# Designing a Nanobody Against the Bacterial Ribosomal Protein bS20

The target has just one tyrosine, and no phenylalanine or tryptophan at all. That lone ring sits on a helical surface among methionines, serines and lysines, and the nanobody studied here settles around it. The target is bS20, a protein of the small ribosomal subunit in bacteria, where it binds ribosomal RNA.

Target sequence: MANTKQAKKRVRQAEKHRQHNASMRSMLRTYIKKVAAAITTGDQQVALSALREATPVIDSMVNKKIIHRNKAARHKSRLTAHIKKMGEQSSAAASK

Starting nanobody sequence: QVQLQESGGGLVQPGGSLRLSCTASESISSFHVIGWYRQISGKERELVARIFSSVGLIDYSDSVKGRFTITRDNTKNTVYLQMNSLKRGDTAVYYCNAILLRGGELSVIWGQGTQVTVSS

Structure prediction before any mutation:
Amino acid sequence: MANTKQAKKRVRQAEKHRQHNASMRSMLRTYIKKVAAAITTGDQQVALSALREATPVIDSMVNKKIIHRNKAARHKSRLTAHIKKMGEQSSAAASK
Amino acid sequence: QVQLQESGGGLVQPGGSLRLSCTASESISSFHVIGWYRQISGKERELVARIFSSVGLIDYSDSVKGRFTITRDNTKNTVYLQMNSLKRGDTAVYYCNAILLRGGELSVIWGQGTQVTVSS
């Protein structure tokens, strides 16, 4: 069990980094869940506002290398498409 | 250098109540998120409750919904966790957590933790 001081330091730093990342990932999941909930209610403006709030969080997590930019782009693209579809469905329902 | 200081932990009987406090070294109205995690012995830290700065969105874990309430007092830079109907399974170290977004950079701050023990 040589080198105990350096090994303890590495374990503490790894655990701190993991806890920080878990906190940020949990926050991101909540932002995405908020957008999904707003989509379910059918209020396009609430859903757009929720996505607008989530975007800088997503971008910052890419900058910190917590999520890959392709995953971030997929999140934003998928949610944007769902919100745009809300507008099309609302217009179709009103025209009946 | 934002710092978070927890208080209010202790020993309580099942069915009892406690109120935790987390005081920040600067205005909590500027925090993106502030709330509580807990670490049950032998497990990873898990979300308990948190407040998002915008629109008053509050996020609770399913295990505490209806029993715990998170509130904030911006004038005291303090976030509270009211814990009612406590169960033995709520025994954990409770940590205050904040996330700040400044200049496009996320910063994560943790408190030192406060022990809550639910035991008869």

Numbering runs sequentially along each chain shown, so the nanobody numbers do not follow an antibody scheme.

The tyrosine is Tyr31. In the starting model, the binder's His32 and Phe52 lie against it. Nearby, the binder's Arg50 hydrogen-bonds to target residues Ser26 and Thr30, while its third loop (CDR3) covers Met24, Met27, Pro56 and Ser60. Every structure and every change in binding described below was computed by a model; none of it was measured in a laboratory. Each round tested one or two substitutions on the template, meaning the best design so far.

## Round 1: Leu57Lys and Leu101Val

This round paired Leu57Lys in CDR2 with Leu101Val in CDR3. Together they are predicted to weaken binding, so the template stayed as it was. In the template, Leu57 rested against the target's Lys34 and Leu101 against its Pro56. The model gave no reliable placement for the variant, so its new contacts cannot be read. One plausible cost is the positive charge of Lys57 so near another lysine, but the pair was tested together and the blame cannot be divided.

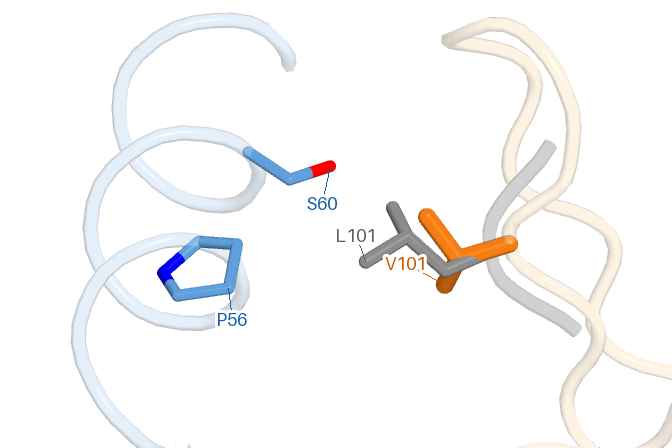
Leu101Val near target residues Pro56 and Ser60, with the old side chain in gray, the new one in orange and the target in blue; the variant is laid onto the earlier design's pose. Each close-up shows one of several predicted models, with close polar atoms joined by dashes; only those that persist from model to model count as bonds in the text.

## Round 2: Ser54Arg

Here the substitution was Ser54Arg, in CDR2. It is predicted to strengthen binding, and Arg54 was carried into the template. Ser54 had made a hydrogen bond to the target's Glu53. Arg54 forms a salt bridge with that same glutamate and also lies against it. A larger side chain with a charge opposite to that of Glu53 probably makes fuller use of this spot. Elsewhere, the binder's Trp110 lost its packing against His20, a change that did not outweigh the predicted gain.

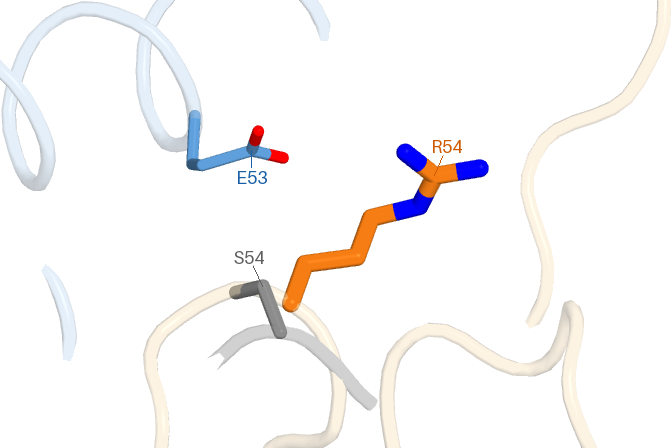
Ser54Arg beside target residue Glu53.

## Round 3: Val55Ile

Next came Val55Ile, one position along in CDR2. This substitution is expected to enhance affinity, and Ile55 joined the template. Val55 had touched the target's Tyr31 and Glu53. Ile55 keeps both contacts and adds one with Lys34. Isoleucine is slightly larger than valine and just as nonpolar, so the likely benefit is a little more surface covered with no change in chemical character.

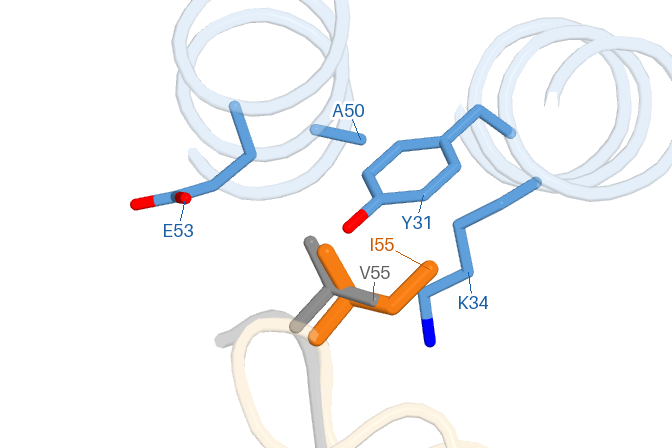
Val55Ile among target residues Tyr31, Lys34, Ala50 and Glu53.

## Round 4: Arg50Leu

The round tested Arg50Leu in CDR2. It is predicted to destabilize the complex by a large margin, and the template kept its arginine. The side chain of Arg50 hydrogen-bonded to the backbone of the target's Ser26, and to Ser26 and Thr30 more generally. Leu50 has only faint contact with Ser26, Met27 and Thr30. Leucine's side chain cannot hydrogen-bond, which probably leaves this polar patch unsatisfied. New hydrogen bonds from the binder's His32 to Tyr31 and from Tyr37 to the backbone of Ser23 did not make up for it in the prediction.

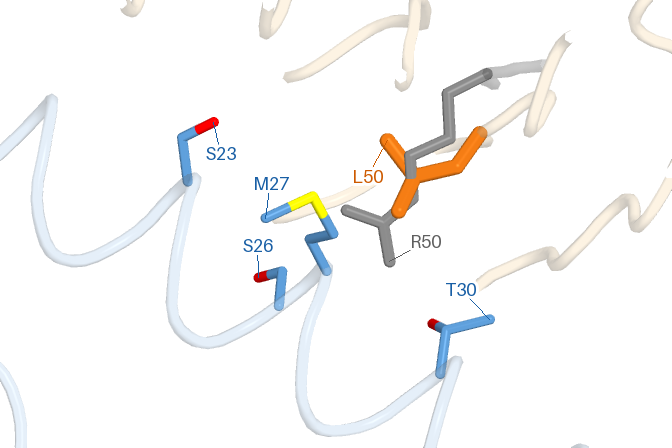
Arg50Leu near target residues Ser23, Ser26, Met27 and Thr30.

## Round 5: Val108Ser

Val108Ser, in CDR3, was the only change. It is expected to reduce affinity, and Val108 stayed in the template. Val108 had nestled against the target's His20 and Met24, whereas Ser108 only grazes them. Serine is smaller and more polar, so lost nonpolar contact is a reasonable explanation. The variant's model also lacks two hydrogen bonds: one from Arg50 to the backbone of Ser26, and one from Trp110 to His20.

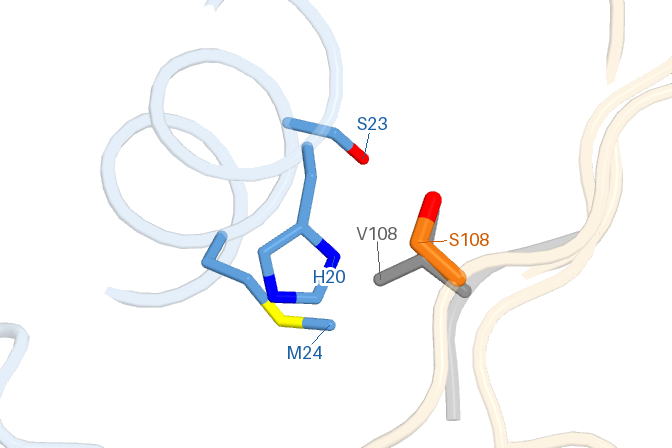
Val108Ser near target residues His20, Ser23 and Met24.

## Round 6: His32Gln and Ser107Thr

Two substitutions were made together: His32Gln in CDR1 and Ser107Thr in CDR3. The pair is predicted to stabilize the complex, and both became part of the template. The contacts say little about why. His32 had only light contact with the target's Tyr31 and Val57, and Gln32 touches the same residues, plus Met27, just as lightly. Position 107 had no steady contact with the target before or after. The binder's Ile99 did gain packing against Met24, but nothing shows which substitution, if either, was responsible.

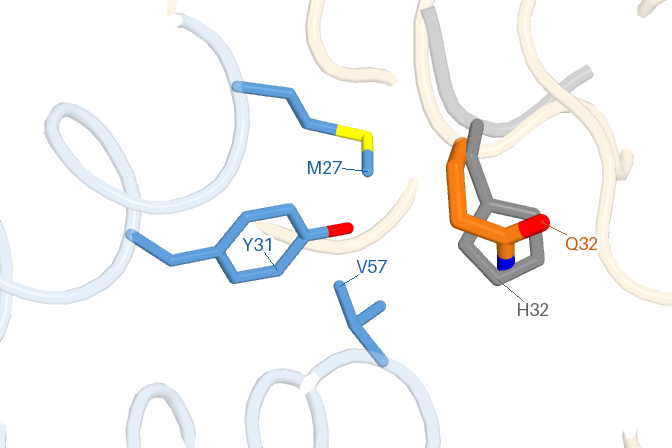
His32Gln near target residues Met27, Tyr31 and Val57.

## Round 7: Arg54Tyr

Position 54 was revisited with Arg54Tyr. Predicted binding is about the same, so the template did not change. Arg54 had both a salt bridge to the target's Glu53 and packing against it. Tyr54 gives up the salt bridge and keeps the packing. Tyrosine is also a large side chain, which suggests that coverage of Glu53 may matter here as much as the opposite charge does.

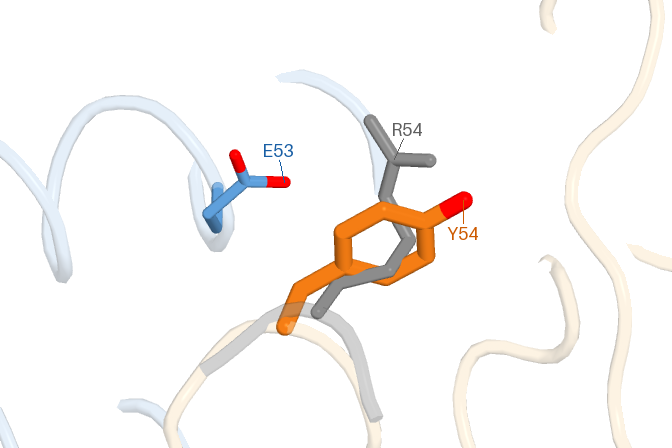
Arg54Tyr beside target residue Glu53.

## Round 8: Leu101Lys

In this round, CDR3 received Leu101Lys. The change is predicted to weaken binding, and Leu101 remained. Leu101 had rested against the target's Pro56, while Lys101 makes only passing contact with Pro56 and Ser60. A charged group is a poor partner for nonpolar proline, which probably accounts for some of the loss. Gln32 gained a hydrogen bond to Tyr31, but the backbone of the binder's Leu106 lost its hydrogen bond to Ser60.

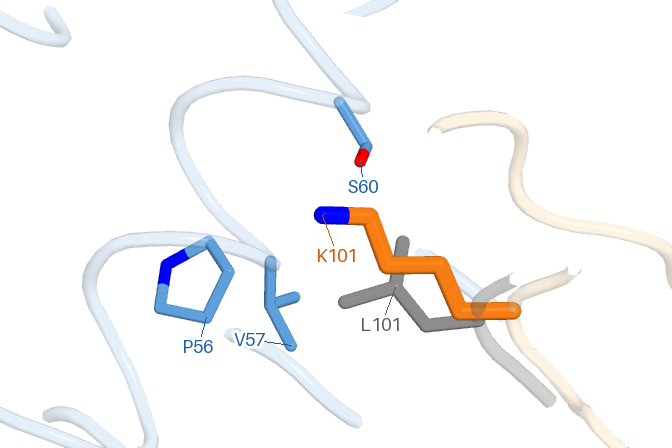
Leu101Lys near target residues Pro56, Val57 and Ser60.

## Round 9: Arg50Pro

Arg50 was tested again, this time as Arg50Pro. The substitution is expected to reduce affinity, and the template was left alone. The hydrogen bonds from Arg50 to the target's Ser26 and Thr30 disappeared, and Pro50 has no lasting contact with the target. Like leucine, proline has no side-chain group that can hydrogen-bond, so the same inference applies. New hydrogen bonds from Gln32 to Tyr31 and from Asn97 to Ser23 were not enough in the prediction.

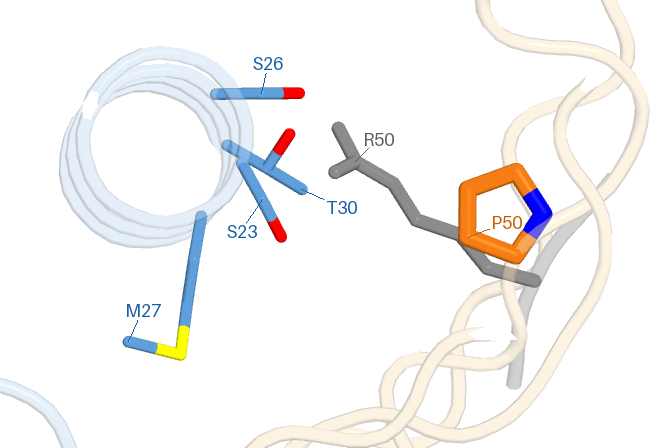
Arg50Pro near target residues Ser23, Ser26, Met27 and Thr30.

## Round 10: Phe52Asn and Val108Thr

This pair joined Phe52Asn in CDR2 to Val108Thr in CDR3. Together they are predicted to destabilize the complex, and neither was kept. Phe52 had covered the target's Met27, Thr30 and Tyr31; Asn52 retains only a hydrogen bond to Tyr31. Thr108 gained a hydrogen bond to His20 and still lies against it, but lost contact with Met24. Both changes trade nonpolar surface for polar groups, a likely cost, though their separate shares are unknown.

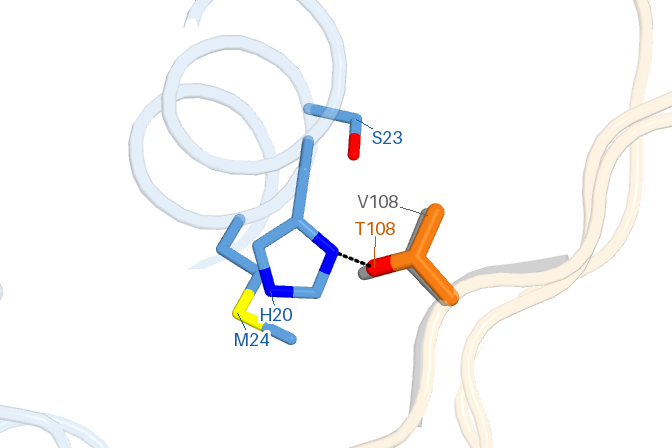
Val108Thr near target residues His20, Ser23 and Met24.

## Round 11: Leu57Asn and Asn97Leu

The substitutions were Leu57Asn in CDR2 and Asn97Leu in CDR3. As a pair they are predicted to leave binding about unchanged, so the template stood. Asn57 rests against the target's Thr30 and Lys34, just as Leu57 did. Asn97 had only brushed Ser23, and Leu97 has no steady contact. Around them, the binder's Glu44 gained a hydrogen bond to Gln19, while Arg50 lost its packing against Ser26. Such mixed shifts fit a neutral result, although opposing effects from the two substitutions could also be hidden in it.

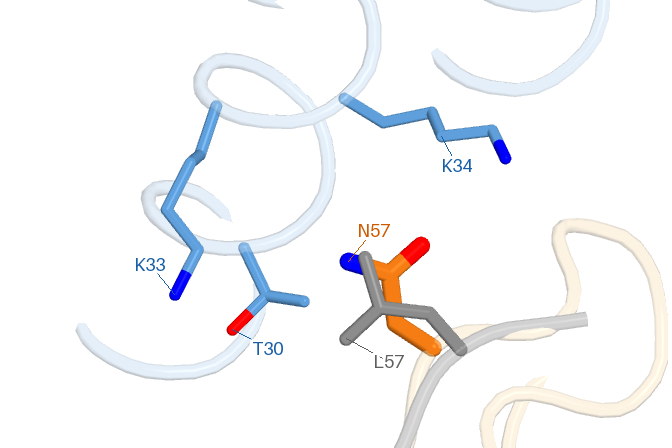
Leu57Asn near target residues Thr30, Lys33 and Lys34.

## Round 12: Phe52Gln and Gly104Thr

Phe52Gln in CDR2 was combined with Gly104Thr in CDR3. The pair is predicted to weaken binding severely, and the template kept both original residues. Phe52 had lain against the target's Met27, Thr30 and Tyr31, and the backbone of Gly104 had hydrogen-bonded to Ser60. The variant's arrangement is too uncertain to read. Replacing an aromatic ring with a polar side chain probably hurt, but the part played by Gly104Thr cannot be separated.

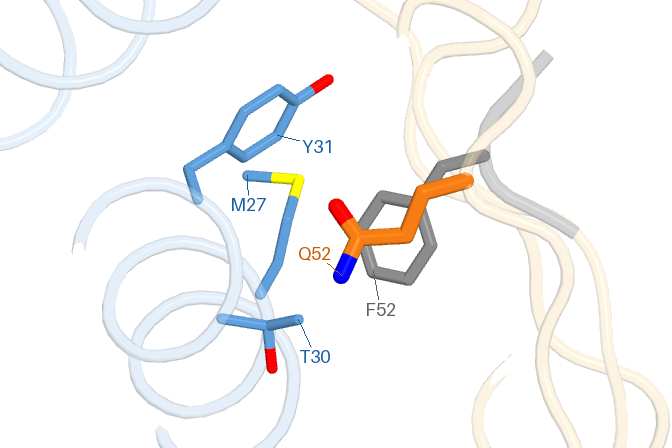
Phe52Gln near target residues Met27, Thr30 and Tyr31.

## Round 13: Leu101Asp

Leu101 was next replaced on its own, by Leu101Asp. A large loss of affinity is expected, and the leucine stayed. Its packing against the target's Pro56 vanished, leaving Asp101 without a steady partner. As with lysine at this position, a charged side chain suits proline poorly. The variant's model also lost the packing of Arg54 against Glu53 and of Leu106 against Met27, while Gln32 and Asn97 gained hydrogen bonds to Tyr31 and Ser23.

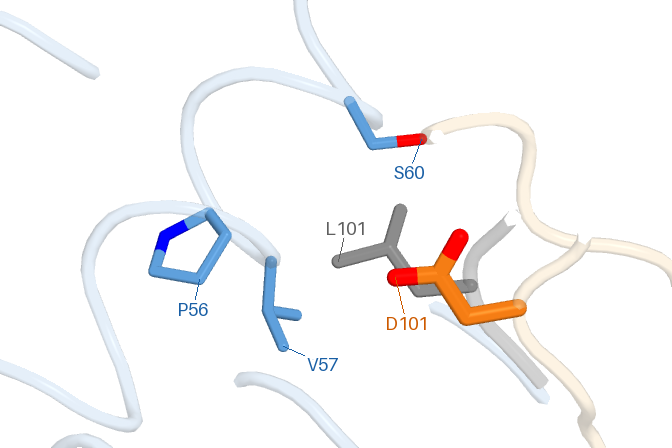
Leu101Asp near target residues Pro56, Val57 and Ser60.

## Round 14: Leu106Lys

The single substitution was Leu106Lys, in CDR3. It is predicted to destabilize the complex strongly, so Leu106 was retained. Leu106 had been buried against the target's Met24, Met27, Ser60 and Met61, with its backbone hydrogen-bonded to Ser60. No dependable pose emerged for Lys106, so its contacts are unknown. Putting a charge among methionines is the likely problem.

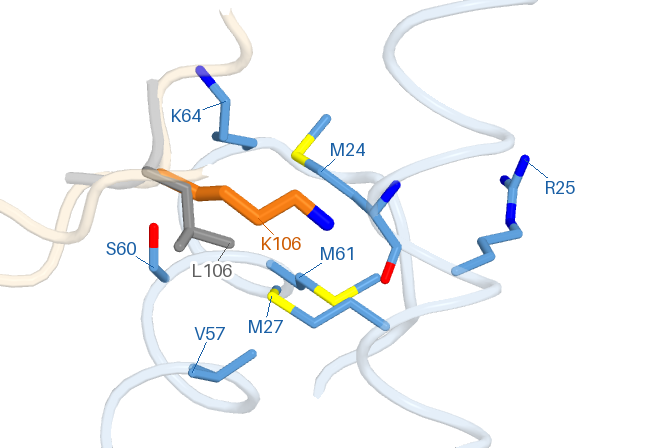
Leu106Lys near target residues Met24, Arg25, Met27, Val57, Ser60, Met61 and Lys64, with the variant laid onto the earlier design's pose.

## Round 15: Leu106Tyr

The same position was then given an aromatic residue, Leu106Tyr. Binding is again predicted to weaken greatly, and the template held. Tyr106 still packs against the target's Met24, Met27 and Ser60, and it adds Val57. It loses Met61 and the backbone hydrogen bond to Ser60. Farther away, Arg54 lost its contacts with Glu53, and Leu101 lost Pro56. Tyrosine is bulkier than leucine, so it may fit only by disturbing the surrounding interface.

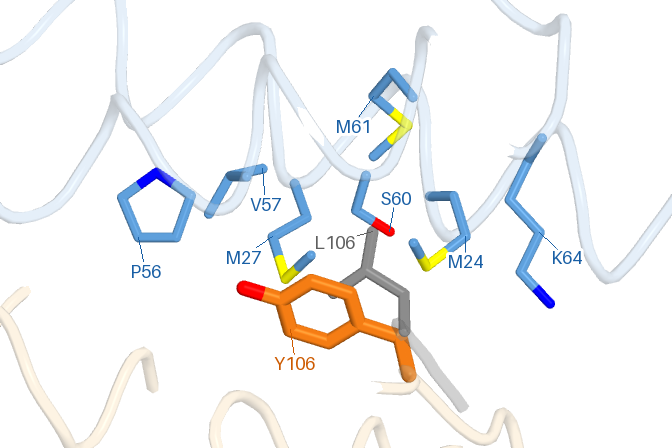
Leu106Tyr near target residues Met24, Met27, Pro56, Val57, Ser60, Met61 and Lys64.

## Round 16: Val33Trp

Val33Trp placed a much larger side chain in CDR1. The substitution is expected to reduce affinity sharply, and Val33 stayed. Val33 had fitted against the target's Met27. The model could not place the tryptophan variant with confidence, so no new contacts can be described. The likeliest reason is size: tryptophan is far bulkier than valine.

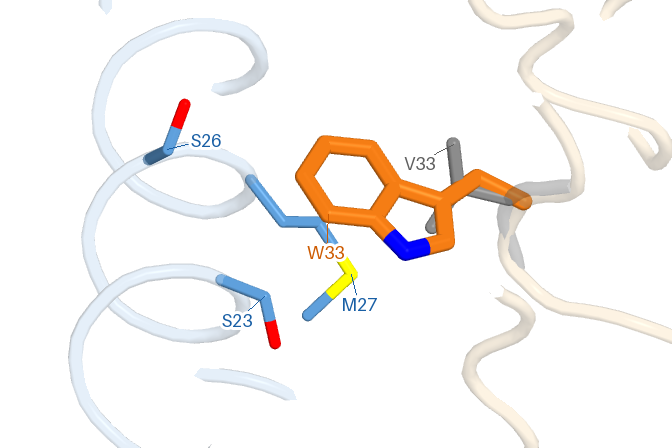
Val33Trp near target residues Ser23, Ser26 and Met27, with the variant laid onto the earlier design's pose.

## Round 17: Ile99Phe and Leu101Asn

Two CDR3 substitutions, Ile99Phe and Leu101Asn, were tested together. They are predicted to destabilize the complex by a wide margin, and the template was unchanged. Phe99 touches the same target residues as Ile99 did: Ser23, Met24 and Met27. Asn101, by contrast, has only a weak hold on Pro56. The polar asparagine probably contributed to the loss, but a cost from Phe99 cannot be excluded. Other contacts went too, including the backbone hydrogen bond from Gly104 to Ser60.

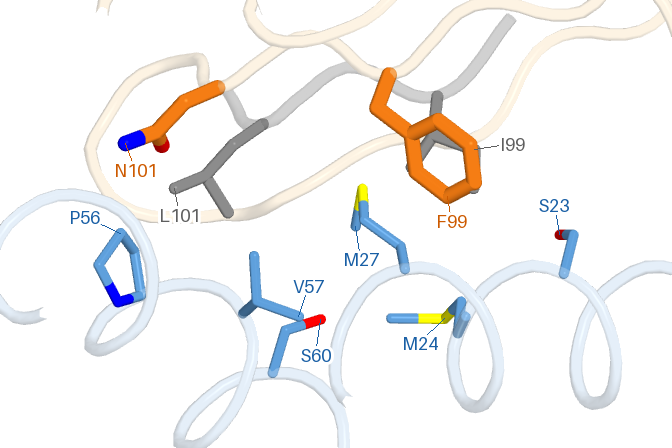
Ile99Phe and Leu101Asn near target residues Ser23, Met24, Met27, Pro56, Val57 and Ser60.

## Round 18: Leu57Met and Val108Ser

Leu57Met in CDR2 was paired with Val108Ser in CDR3. The pair is predicted to strengthen binding, and both were adopted. Met57 keeps the contacts of Leu57 with the target's Thr30 and Lys34 and adds Lys33, perhaps because its nonpolar side chain is longer. Ser108 keeps only slight contact with His20 and loses Met24. Val108Ser alone had been predicted to weaken binding in an earlier template, so Leu57Met may be behind the gain, but the pair does not prove it.

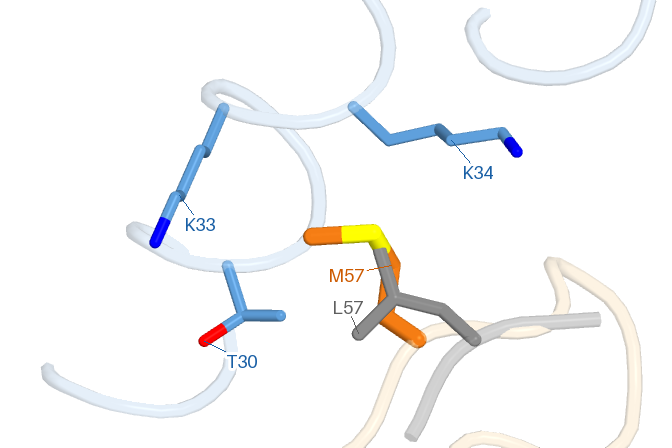
Leu57Met near target residues Thr30, Lys33 and Lys34.

## The best design

The round 18 design is the best overall, and its binding is predicted to be far stronger than that of the starting nanobody. It carries His32Gln, Ser54Arg, Val55Ile, Leu57Met, Ser107Thr and Val108Ser.

Final nanobody sequence: QVQLQESGGGLVQPGGSLRLSCTASESISSFQVIGWYRQISGKERELVARIFSRIGMIDYSDSVKGRFTITRDNTKNTVYLQMNSLKRGDTAVYYCNAILLRGGELTSIWGQGTQVTVSS

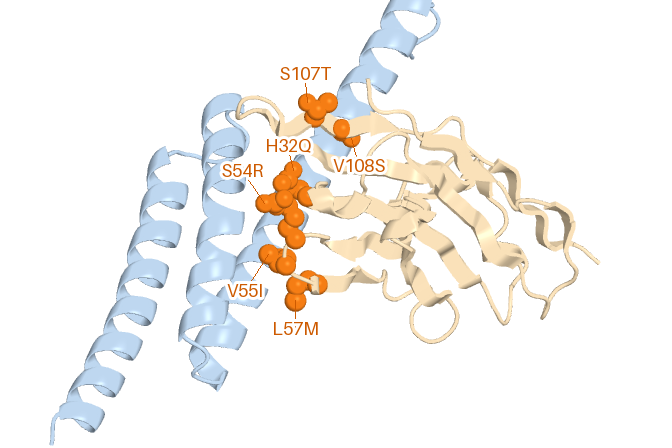
The whole final complex, with the target in pale blue, the binder in pale orange and the side chains that differ from the start as orange spheres.

## What this target wants from a binder

The predictions favor a nonpolar core in the binder, set against the target's methionines, Tyr31 and Pro56. Leu106 is central to it: both a charged and a bulkier aromatic replacement were predicted to be very costly. Position 101 also favors leucine. Lysine and aspartate each did worse there on their own, and valine and asparagine did worse in pairs. Val33 should stay small, judging by the one tryptophan tested. Phe52 looks valuable against Met27, Thr30 and Tyr31, although both of its polar replacements came with a second substitution.

Around that core, polar groups need matching partners. Position 50 favors arginine, which can hydrogen-bond to the target's Ser26; leucine and proline cannot, and both were predicted to bind less well. Opposite Glu53, position 54 favors a large side chain. Arginine and tyrosine were predicted to be about equal, so the salt bridge looks helpful but not essential.

Near the target's Lys33 and Lys34, nonpolar side chains with some reach look best: isoleucine at position 55 and, more tentatively, methionine at position 57. Lysine at 57 is best avoided, though it was tested only alongside another change. Positions 32, 107 and 108 remain open. Their adopted residues arrived in pairs, and serine at 108 was predicted to be harmful in one setting and part of an improvement in another.